The target is the archaeal cell division protein ZapA, possibly a single domain of it.

Target sequence: MEIQIKMVSAASEVFNYKKKNPIAIHEEIFQHVSDHIKEQRIRDGHIKLAMIAAAGKAFEIANKNPDLSEKEQLKQFVDHIPEILASIEED

Starting antibody Fv (heavy chain HC and light chain LC, each numbered sequentially): VH: EVQLVESGAEVKKPGSSVKVSCMASGGSKSFRWYSWVRQAPGQGLEWMGGIFIFISPTNYAQKFQGRVTITADASTSTVYMELSSLRSEDTAVYYCARGKPYFSDDGVYYGLDVWGQGTTVTVSS VL: QSALTQPASLSGSPGQSITISCSGSSSVIGGDSAVSWYQQHPGKAPKLIIYDDSKRPSGVSDRLSGSKSGTTASLTISGLQAEDEADYYCSSNRLGAPEVFGGGTKLTVL

Structure prediction before any mutation:
């Protein structure tokens, strides 16, 4: 599904950014993913929100597991996709 | 449609702590940024810190670093703010507020579009 | 260090237009920021009236408009009415960063 692919893409951007910038703060992570969204010309608001929520979860995973490889971090991230999708539904 | 329901007014002594709760009605799990904003009598709005209810990272205003703790319980859709070592200057109305992320040409932002009614905390001897 | 400056008070007569300014350094209110405005009536919680410099939330009167030029944001209220008498705050933020509020402007409608 397109939305899940975009969420994984956002998480990968975060893991790569965090490895290159170990002291990054969450503001930098959200802005980095916002830049990625613009570069990819993603316009669907629901997909964009999913990518920002995915960025936040990925940042949490990276901070709690700094020694894991990106592949291992992504594996953990995938387990959270249903939870993230539920969190971006309207109230 | 969503309402933020804050806990009741508190009267505290100097040196004690207060913990204010903020529950999103209907058990909302929507991805939103929550801010705590206080207002002393006759004064302006002062941002204290914020949290995503779903994701653990918090951000605090430098003025409150070391005295404020903001937490969330996703199962009850509730955000908490605890302020320790209270002084008379901490007498204020404490608001919780939330905002949905939105995108602009140059970044990602929010506006606080849902506010609680405020919790009055009075610190007196 | 950096802050948002608003006039402490302003007044106007019913039917007039009034503009509330909000200015700061480029690090606080520059091109990489978004300005929100909040209206607060006595005893009430603030209400978001403008976001993203100029956009109105649903249910907010089109008599209220926002703009930003350089490092100054402006809230304009046209056709002043008694219910516009309130405190007004600008704010600037980015997702994940500390939020900055202006000092507030008390608007009196005479």
């Amino acid at each position: 599904m397109e939305i899940q692919i975009k969420m994984v893409s956002a998480a990968s951007e975060v893991f790569n950014y965090k490895k290159k910038n170990p002291i990054a703060i969450h503001e930098e992570i959200f802005q980095h993913v916002s830049d990625h969204i613009k570069e990819q010309r993603i316009r669907d608001g629901h997909i964009k929100l999913a990518m920002i929520a995915a960025a936040g979860k990925a940042f949490e995973i990276a901070n709690k597991n700094p020694d894991l490889s990106e592949k291992e971090q992504l594996k953990q991230f995938v387990d959270h996709i249903p939870e993230i999708l539920a969190s971006i539904e309207e109230d | 449609e969503v309402q933020l329901v804050e806990s009741g007014a508190e009267v505290k002594k100097p040196g004690s702590s207060v913990k204010v709760s903020c529950m999103a009605s209907g058990g909302s799990k929507s991805f939103r940024w929550y801010s705590w904003v206080r207002q002393a009598p006759g004064q302006g709005l002062e941002w204290m810190g914020g949290i995503f209810i779903f994701i653990s990272p918090t951000n605090y205003a430098q003025k409150f670093q070391g005295r404020v703790t903001i937490t969330a319980d996703a199962s009850t859709s509730t955000v908490y703010m605890e302020l320790s070592s209270l002084r008379s200057e901490d007498t204020a109305v404490y608001y919780c507020a939330r905002g949905k992320p939105y995108f602009s040409d140059d970044g990602v932002y929010y506006g606080l579009d849902v506010w609680g009614q405020g919790t009055t905390v009075t610190v007196s001897s | 260090q950096s802050a948002l400056t608003q006039p402490a008070s302003l007044s106007g007569s019913p039917g007039q237009s009034i503009t509330i300014s909000c200015s700061g350094s480029s690090s606080v209110i520059g091109g990489d920021s978004a300005v929100s405005w909040y209206q607060q009536h006595p005893g009430k919680a603030p209400k978001l009236i403008i976001y993203d410099d100029s956009k109105r939330p649903s249910g907010v009167s089109d008599r209220l408009s926002g703009s930003k030029s350089g490092t100054t944001a402006s809230l304009t209220i046209s056709g002043l009415q008694a219910e516009d008498e309130a405190d007004y705050y600008c704010s600037s933020n980015r997702l994940g960063a500390p939020e900055v509020f202006g000092g507030g402007t008390k608007l009196t409608v005479l």

All structures and binding effects described here were computed, not measured.

## Mutant 1

The swaps were HC Ser28 to Thr, Ile55 to Val and Val108 to His. On the target, the serine had hydrogen-bonded to Asp91 and the isoleucine had rested against Gly56 and Glu60. The valine had touched Phe30, Ser34 and Ile52, with a backbone hydrogen bond to Gln31.

Predicted binding was weaker than for the starting design, which remained the running best. HC Thr28 only grazed Asp91, HC Val55 met Gly56 and Lys57, and HC His108 kept just Ile52. A larger, polar ring may fit poorly into that mostly hydrophobic spot.

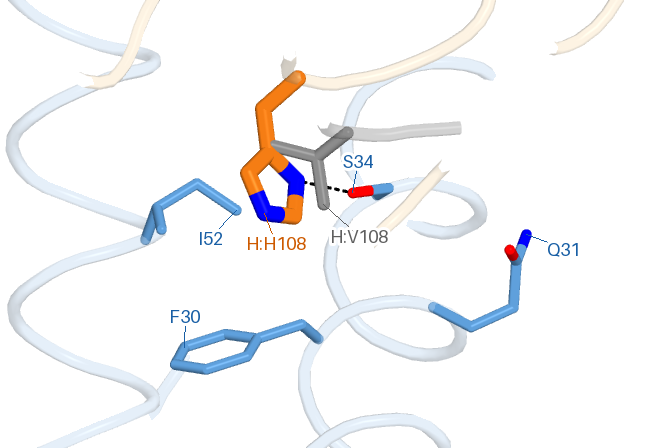
HC Val108 to His near target Phe30, Gln31, Ser34 and Ile52, with the old side chain gray, the new one orange and target residues blue. The close-ups each come from a single predicted structure, whose polar contacts are dashed; the text goes by what most predictions agree on, which may be fewer bonds.

## Mutant 2

HC Ser28 to Thr and Val108 to His returned, now with HC Pro101 to Leu. The proline had leaned on target Leu49.

This set was expected to reduce affinity sharply, and no reliable binding geometry emerged. Losing proline's rigidity may have compounded the change at HC 108 in the same loop.

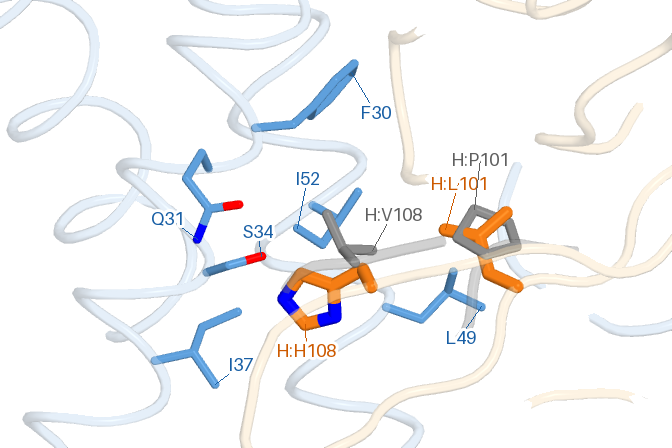
HC Val108 to His and Pro101 to Leu, with target Phe30, Gln31, Ser34, Ile37, Leu49 and Ile52.

## Mutant 3

Here HC Phe31 went to Leu, HC Phe103 to Tyr and LC Gly96 to Lys. The first phenylalanine had covered target Leu49, Ile52 and Ala53, and the second Ile37, Lys48 and Ile52. The glycine had hardly reached the target.

The combination was predicted to be strongly deleterious, and the complex could not be modelled with confidence. Both HC swaps altered residues surrounding target Ile52, which may have unsettled that hydrophobic patch.

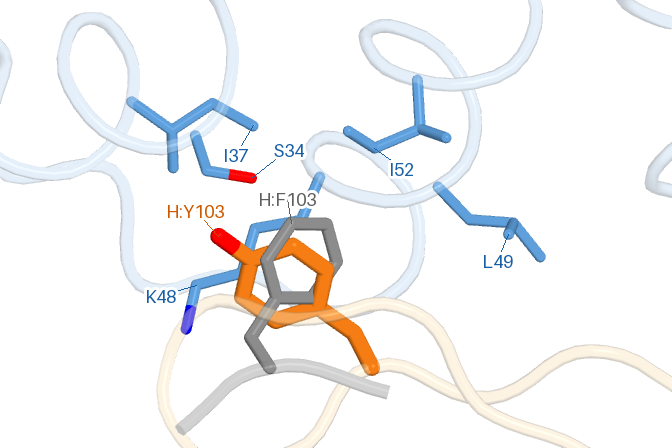
HC Phe103 to Tyr beside target Ser34, Ile37, Lys48, Leu49 and Ile52.

## Mutant 4

This mutant combined HC Pro101 to Met, HC Phe103 to Gln and LC Leu95 to Trp. The old side chains had touched, respectively, target Leu49, the patch around Ile52, and Phe30.

Predicted binding was much weaker, with no trustworthy placement of the antibody. A polar glutamine is plausibly a poor partner for isoleucines, though the other swaps could matter as much.

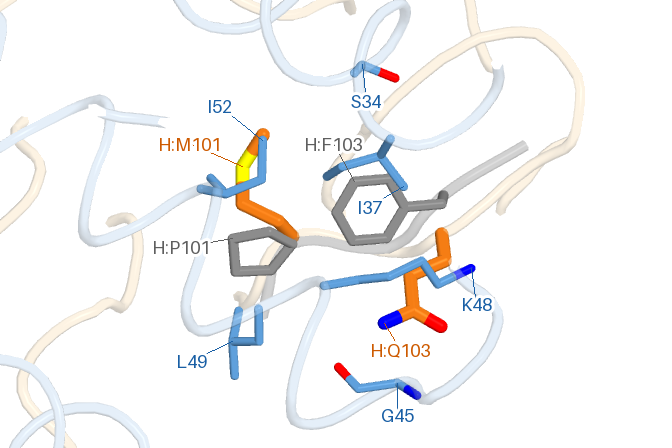
HC Phe103 to Gln and Pro101 to Met laid onto the earlier design's pose, with target Ser34, Ile37, Gly45, Lys48, Leu49 and Ile52.

## Mutant 5

HC Ser28 to Asn came with LC Arg94 to His and Ala97 to Lys. The serine had bonded to target Asp91, and the alanine had touched Glu27. The arginine had formed a salt bridge with Glu27 and a hydrogen bond to Gln31.

A large drop in affinity was predicted. HC Asn28 had no stable partner, LC His94 kept the Gln31 bond, and LC Lys97 took over the pairing with Glu27. HC Phe31 also lost its backbone bond to target Ser87, so the relocated salt bridge apparently could not offset the wider disturbance.

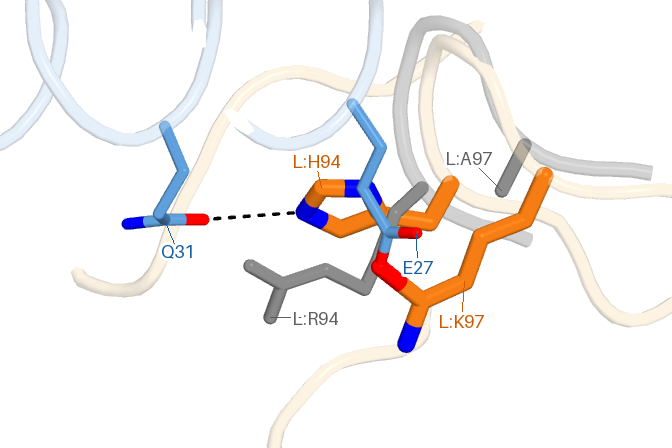
LC Arg94 to His and Ala97 to Lys near target Glu27 and Gln31.

## Mutant 6

The changes were HC Ile55 to His, HC Arg98 to Asp and LC Arg94 to Ala. On the target, the isoleucine had contacted Gly56 and Glu60, the HC arginine had skimmed Asp91, and the LC arginine had held Glu27 and Gln31.

These swaps were predicted to be highly deleterious and left the binding mode uncertain. Removing two positive charges near acidic target residues, while adding a negative one, probably worsened the electrostatic match.

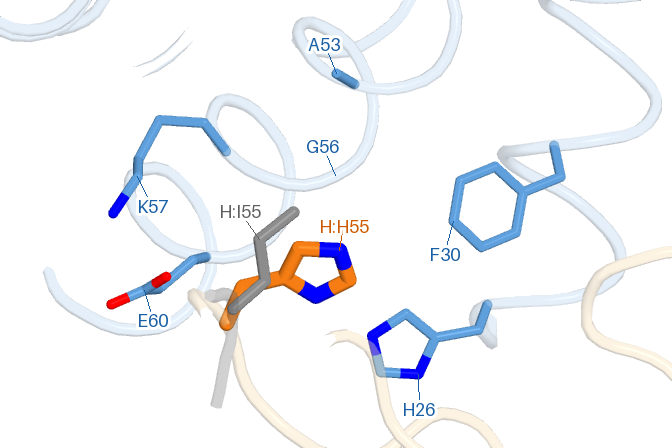
HC Ile55 to His with target His26, Phe30, Ala53, Gly56, Lys57 and Glu60.

## Mutant 7

This mutant carried HC Arg32 to Ser, Ile55 to Phe and Asp105 to Asn. The arginine had paired with target Glu90, the isoleucine had lain against Gly56 and Glu60, and the aspartate's backbone had bonded to Lys38.

Predicted binding was weaker. HC Ser32 made no lasting contact, HC Phe55 spread over Ala53, Gly56 and Lys57, and HC Asn105 scarcely reached Lys38, which paired with HC Asp106 instead. Serine's lack of reach and charge toward the target's acidic tail may have contributed.

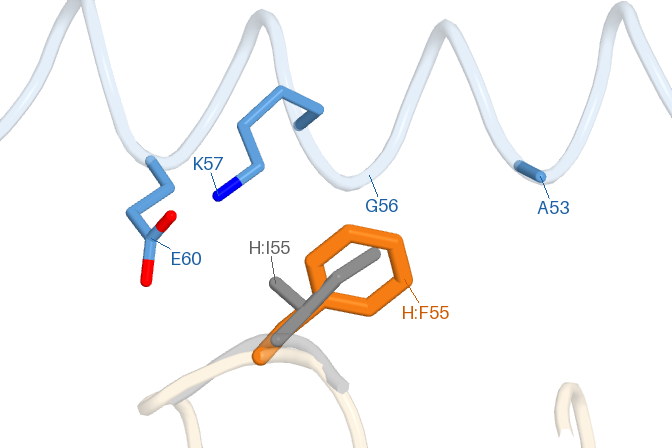
HC Ile55 to Phe against target Ala53, Gly56, Lys57 and Glu60.

## Mutant 8

HC Ile55 to Phe was next joined by HC Phe54 to Tyr and LC Gly96 to Asp. The old phenylalanine had touched target Ser87, while the glycine had sat at the fringe of His26, Glu27 and Phe30.

Affinity was expected to fall steeply, and the prediction settled on no dependable pose. Added bulk in the HC loop or repulsion between LC Asp96 and target Glu27 could be responsible.

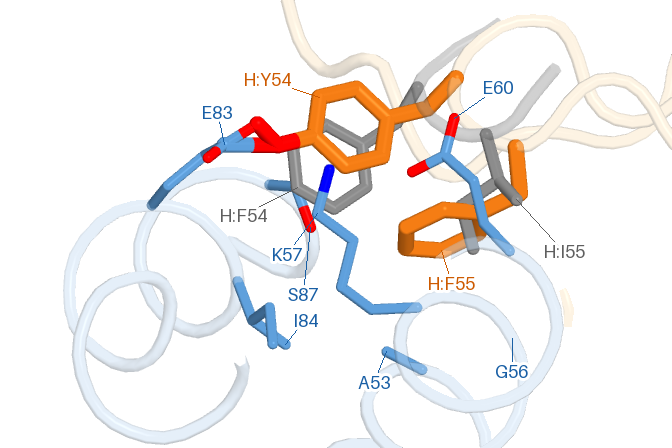
HC Ile55 to Phe and Phe54 to Tyr, with target Ala53, Gly56, Lys57, Glu60, Glu83, Ile84 and Ser87.

## Mutant 9

The swaps were HC Ser28 to Gly, Lys29 to Pro and Pro101 to Leu. The serine had bonded to target Asp91, the lysine had brushed Ser87 and Asp91, and the proline had touched Leu49.

The set was predicted to be deleterious. HC Gly28 and Pro29 only skirted the target's tail, and HC Leu101 touched Ile52. HC Lys100 lost its salt bridge to Glu90, HC Phe103 left Ile37 and HC Val108 left Phe30, suggesting that this loop had shifted.

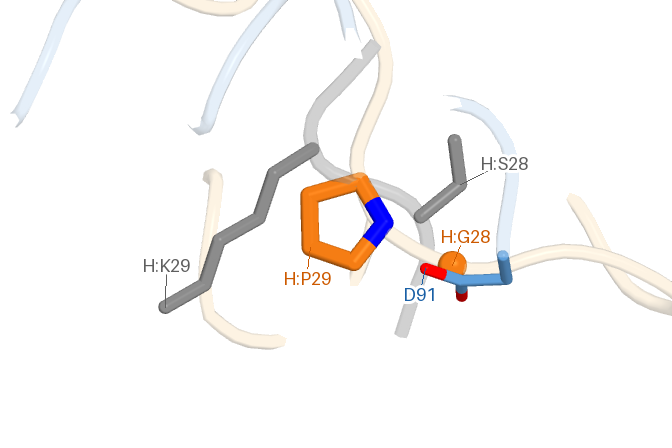
HC Lys29 to Pro and Ser28 to Gly beside target Asp91.

## Mutant 10

HC Ser28 to Thr and Ile55 to Val were combined with HC Phe103 to Val. The old residues had contacted, in turn, target Asp91, Gly56 and Glu60, and the trio of Ile37, Lys48 and Ile52.

This combination was expected to enhance affinity and became the running best. HC Thr28 merely brushed Asp91, HC Val55 touched Gly56, Lys57 and Glu60, and HC Val103 kept Lys48 and Ile52. HC Lys29 gained a salt bridge to Glu89, although HC Arg32 lost its bridge to Glu90.

Mutant 1 shared the first two swaps, so the difference lay in shrinking HC 103, retaining HC Val108, or both. Compact hydrophobic side chains may seat this loop better against the target.

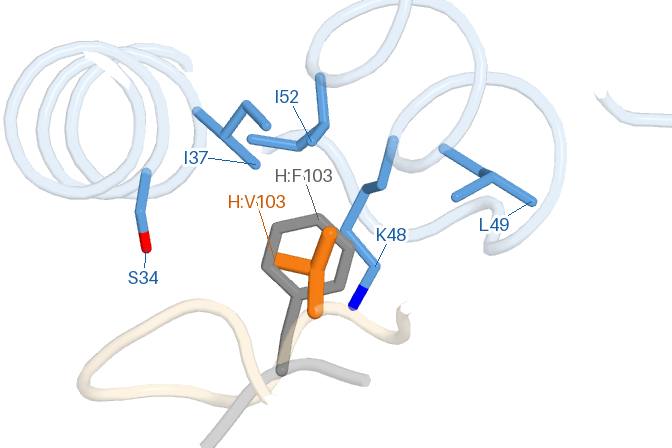
HC Phe103 to Val among target Ser34, Ile37, Lys48, Leu49 and Ile52.

## Mutant 11

Built on mutant 10, this one added HC Ser30 to Gly, Pro57 to Ile and Tyr110 to Phe. By then the serine only grazed target Ser87, the proline touched His26, and the tyrosine had no consistent contact.

Predicted binding was stronger, and all three swaps entered the running best. HC Ile57 reached both His26 and Phe30, while contacts at HC 30 and 110 were unchanged. HC Phe54 gained a backbone bond to target Lys57, and HC Lys29 let go of the tail. Extra hydrophobic cover for target Phe30 is a plausible benefit, though that swap was not tested alone.

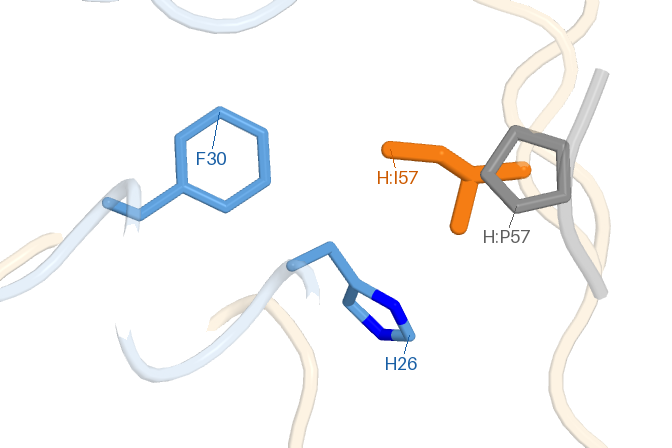
HC Pro57 to Ile next to target His26 and Phe30.

## Mutant 12

HC Phe31 to Trp, Phe54 to Tyr and Val103 to Trp enlarged three side chains. On the target, the first had covered Leu49, Ile52, Ala53 and Ser87, the second Lys57, Glu83, Ile84 and Ser87, and the third Lys48 and Ile52.

The result was predicted to be strongly deleterious, so mutant 11 stood. HC Trp31 added Ile88 and HC Trp103 added Ile37, but HC Tyr54 retained only Ser87. The larger rings may have kept the antibody from settling closely against the helices.

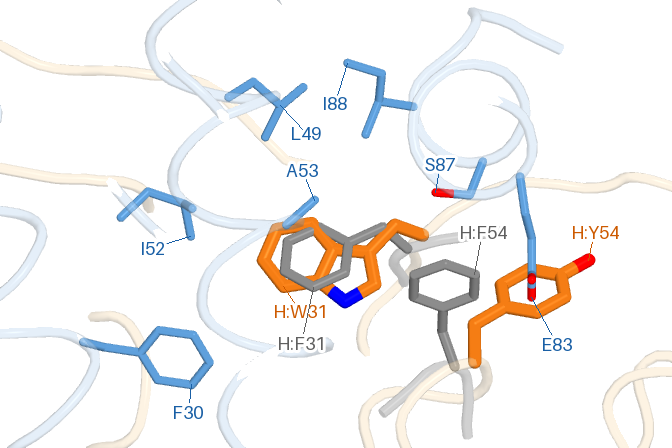
HC Phe31 to Trp and Phe54 to Tyr, with target Phe30, Leu49, Ile52, Ala53, Glu83, Ser87 and Ile88.

## Mutant 13

HC Arg32 to Phe and Pro101 to Ala came with LC Leu95 to Tyr. In the running best, the arginine had paired with target Asp91 and bonded to the backbone of Ser87 and Glu89. The proline had grazed Leu49, and the leucine had touched Phe30.

Predicted binding was far weaker. HC Phe32 found no stable partner, and HC Ala101 stayed marginal. LC Tyr95 met Phe30 and Gln31, but its neighbors lost hydrogen bonds to Gln31 and His26. Phenylalanine cannot supply arginine's charge or hydrogen bonds, which likely loosened the hold on the tail.

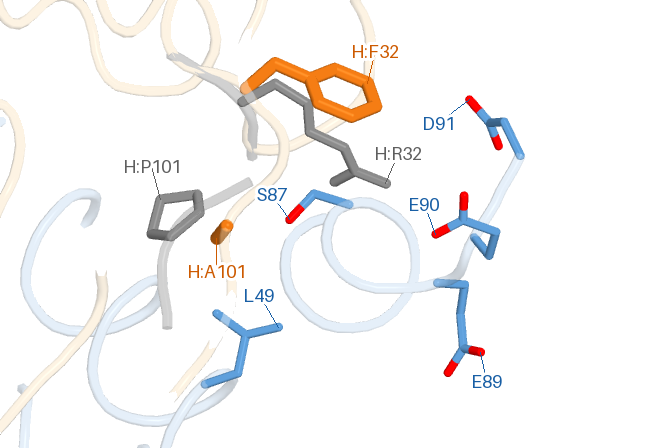
HC Arg32 to Phe and Pro101 to Ala near target Leu49, Ser87, Glu89, Glu90 and Asp91.

## Mutant 14

The swaps were HC Phe54 to Leu, LC Arg94 to Leu and LC Gly96 to Leu. The phenylalanine had spanned target Lys57, Glu83, Ile84 and Ser87, the arginine had held Glu27 and Gln31, and the glycine's backbone had bonded to His26.

They were expected to reduce affinity greatly. HC Leu54 touched only Glu83, LC Leu94 disengaged, and LC Leu96 lay against Phe30 without the His26 bond. Leucine apparently replaced neither the ring's broad surface nor the polar links.

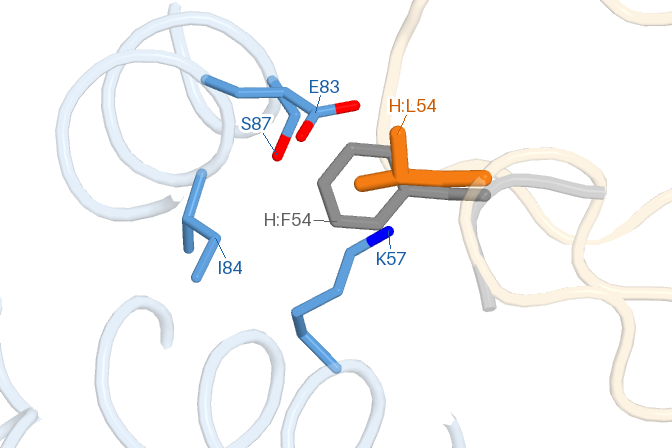
HC Phe54 to Leu with target Lys57, Glu83, Ile84 and Ser87.

## Mutant 15

One loop received HC Phe52 to Leu, Ile53 to Pro and Ser56 to Asn. The phenylalanine had touched target Phe30, the isoleucine had no regular contact, and the serine had hydrogen-bonded to Glu60.

The trio was predicted to be beneficial and became the running best. HC Leu52 kept Phe30, HC Pro53 stayed off the target, and HC Asn56 gave up the Glu60 bond. Farther away, HC Lys100 bonded to the backbone of target Ile88, and the backbone of HC Val103 to Lys48. The swapped residues' own contacts do not explain the gain, though proline may have stiffened the loop helpfully.

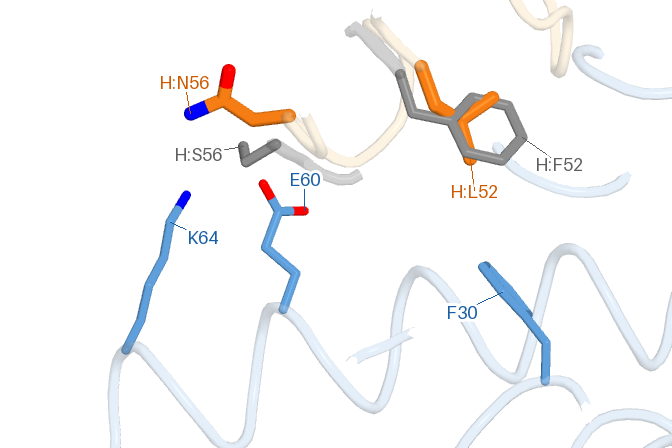
HC Ser56 to Asn and Phe52 to Leu near target Phe30, Glu60 and Lys64.

## Mutant 16

Mutant 15 was given HC Phe31 to Trp, Val55 to Ile and Arg98 to Pro. The phenylalanine had covered target Leu49, Ile52, Ala53 and Ser87, the valine had touched Gly56 and Lys57, and the arginine had come to form a salt bridge with Asp91.

Predicted binding was much weaker, and the swaps were dropped. HC Trp31 traded Leu49 and its packing against Ser87 for Ile88, while HC Ile55 kept the same partners. HC Pro98 made no lasting contact, and HC Arg32 lost its bonds to the target backbone. A weakened grip on the tail seems a likely contributor.

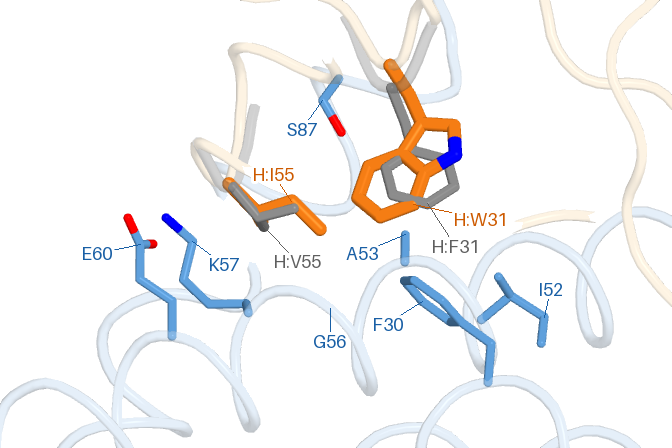
HC Phe31 to Trp and Val55 to Ile, with target Phe30, Ile52, Ala53, Gly56, Lys57, Glu60 and Ser87.

## Mutant 17

This mutant combined HC Phe31 to Met, HC Asp105 to Gly and LC Leu95 to Asp. The phenylalanine had sat on the same target patch, the aspartate had just brushed Lys38, and the leucine had rested on Phe30.

The set was predicted to be severely deleterious. HC Met31 lost Leu49 and Ile52, and LC Asp95 hardly touched Phe30. HC Gly105 made a backbone bond to Lys48, but HC Val103 lost its own bond there and left Ile52. Poorer hydrophobic cover of target Ile52 and Phe30 probably outweighed the new contacts.

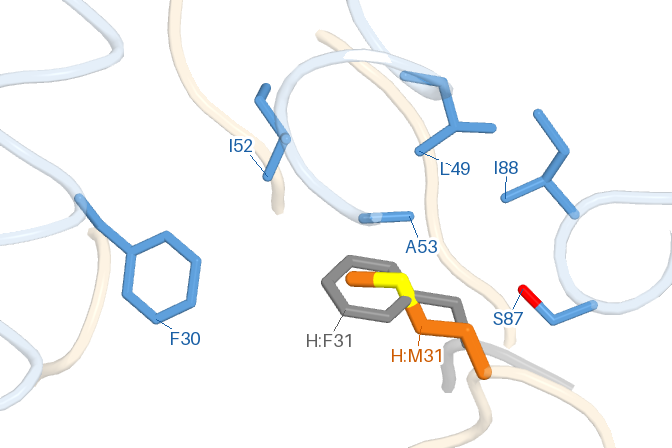
HC Phe31 to Met among target Phe30, Leu49, Ile52, Ala53, Ser87 and Ile88.

## The best design and what ZapA favors

Mutant 15 was the best overall, with a confidently modelled interface and far stronger predicted binding than the start. It carried HC Thr28, Gly30, Leu52, Pro53, Val55, Asn56, Ile57, Val103 and Phe110, with the LC unchanged.

Final sequence: VH: EVQLVESGAEVKKPGSSVKVSCMASGGTKGFRWYSWVRQAPGQGLEWMGGILPFVNITNYAQKFQGRVTITADASTSTVYMELSSLRSEDTAVYYCARGKPYVSDDGVYFGLDVWGQGTTVTVSS VL: QSALTQPASLSGSPGQSITISCSGSSSVIGGDSAVSWYQQHPGKAPKLIIYDDSKRPSGVSDRLSGSKSGTTASLTISGLQAEDEADYYCSSNRLGAPEVFGGGTKLTVL

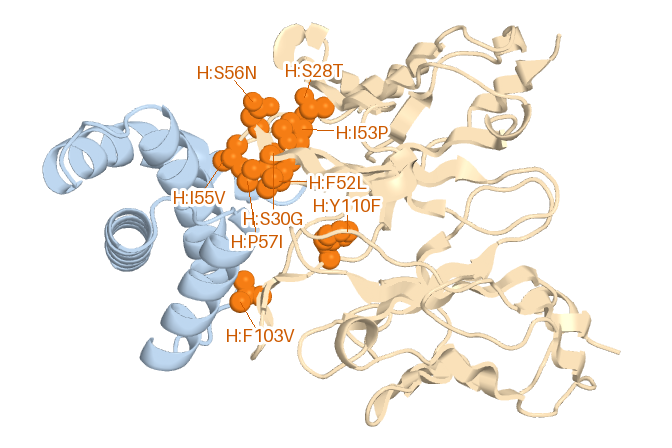
The whole final complex, with the target pale blue, the antibody pale orange and side chains that differ from the start as orange spheres.

Because swaps always came in groups, the preferences at single positions are inferences. The predictions favored hydrophobic cover of the target's helices, with HC Phe31 over Leu49, Ile52 and Ala53, and compact valines at HC 103 and 108 against Ile52. HC Phe54 spanned target Lys57, Glu83, Ile84 and Ser87, with a small HC Val55 beside Gly56. Target Phe30 suited aliphatic partners at HC 52, HC 57 and LC 95.

At the edges, the predictions favored positive charge and hydrogen bonding. HC Arg32, Arg98 and Lys100 held the target's acidic tail at Glu90 and Asp91, while LC Arg94 bonded to Gln31 and the backbone of LC Gly96 to His26.

The predictions argued against replacing those arginines, that glycine, or the phenylalanines at HC 31 and 54. They also disfavored polar or oversized side chains at HC 55, 103 and 108 and at LC 95, even when a larger residue reached more of the target.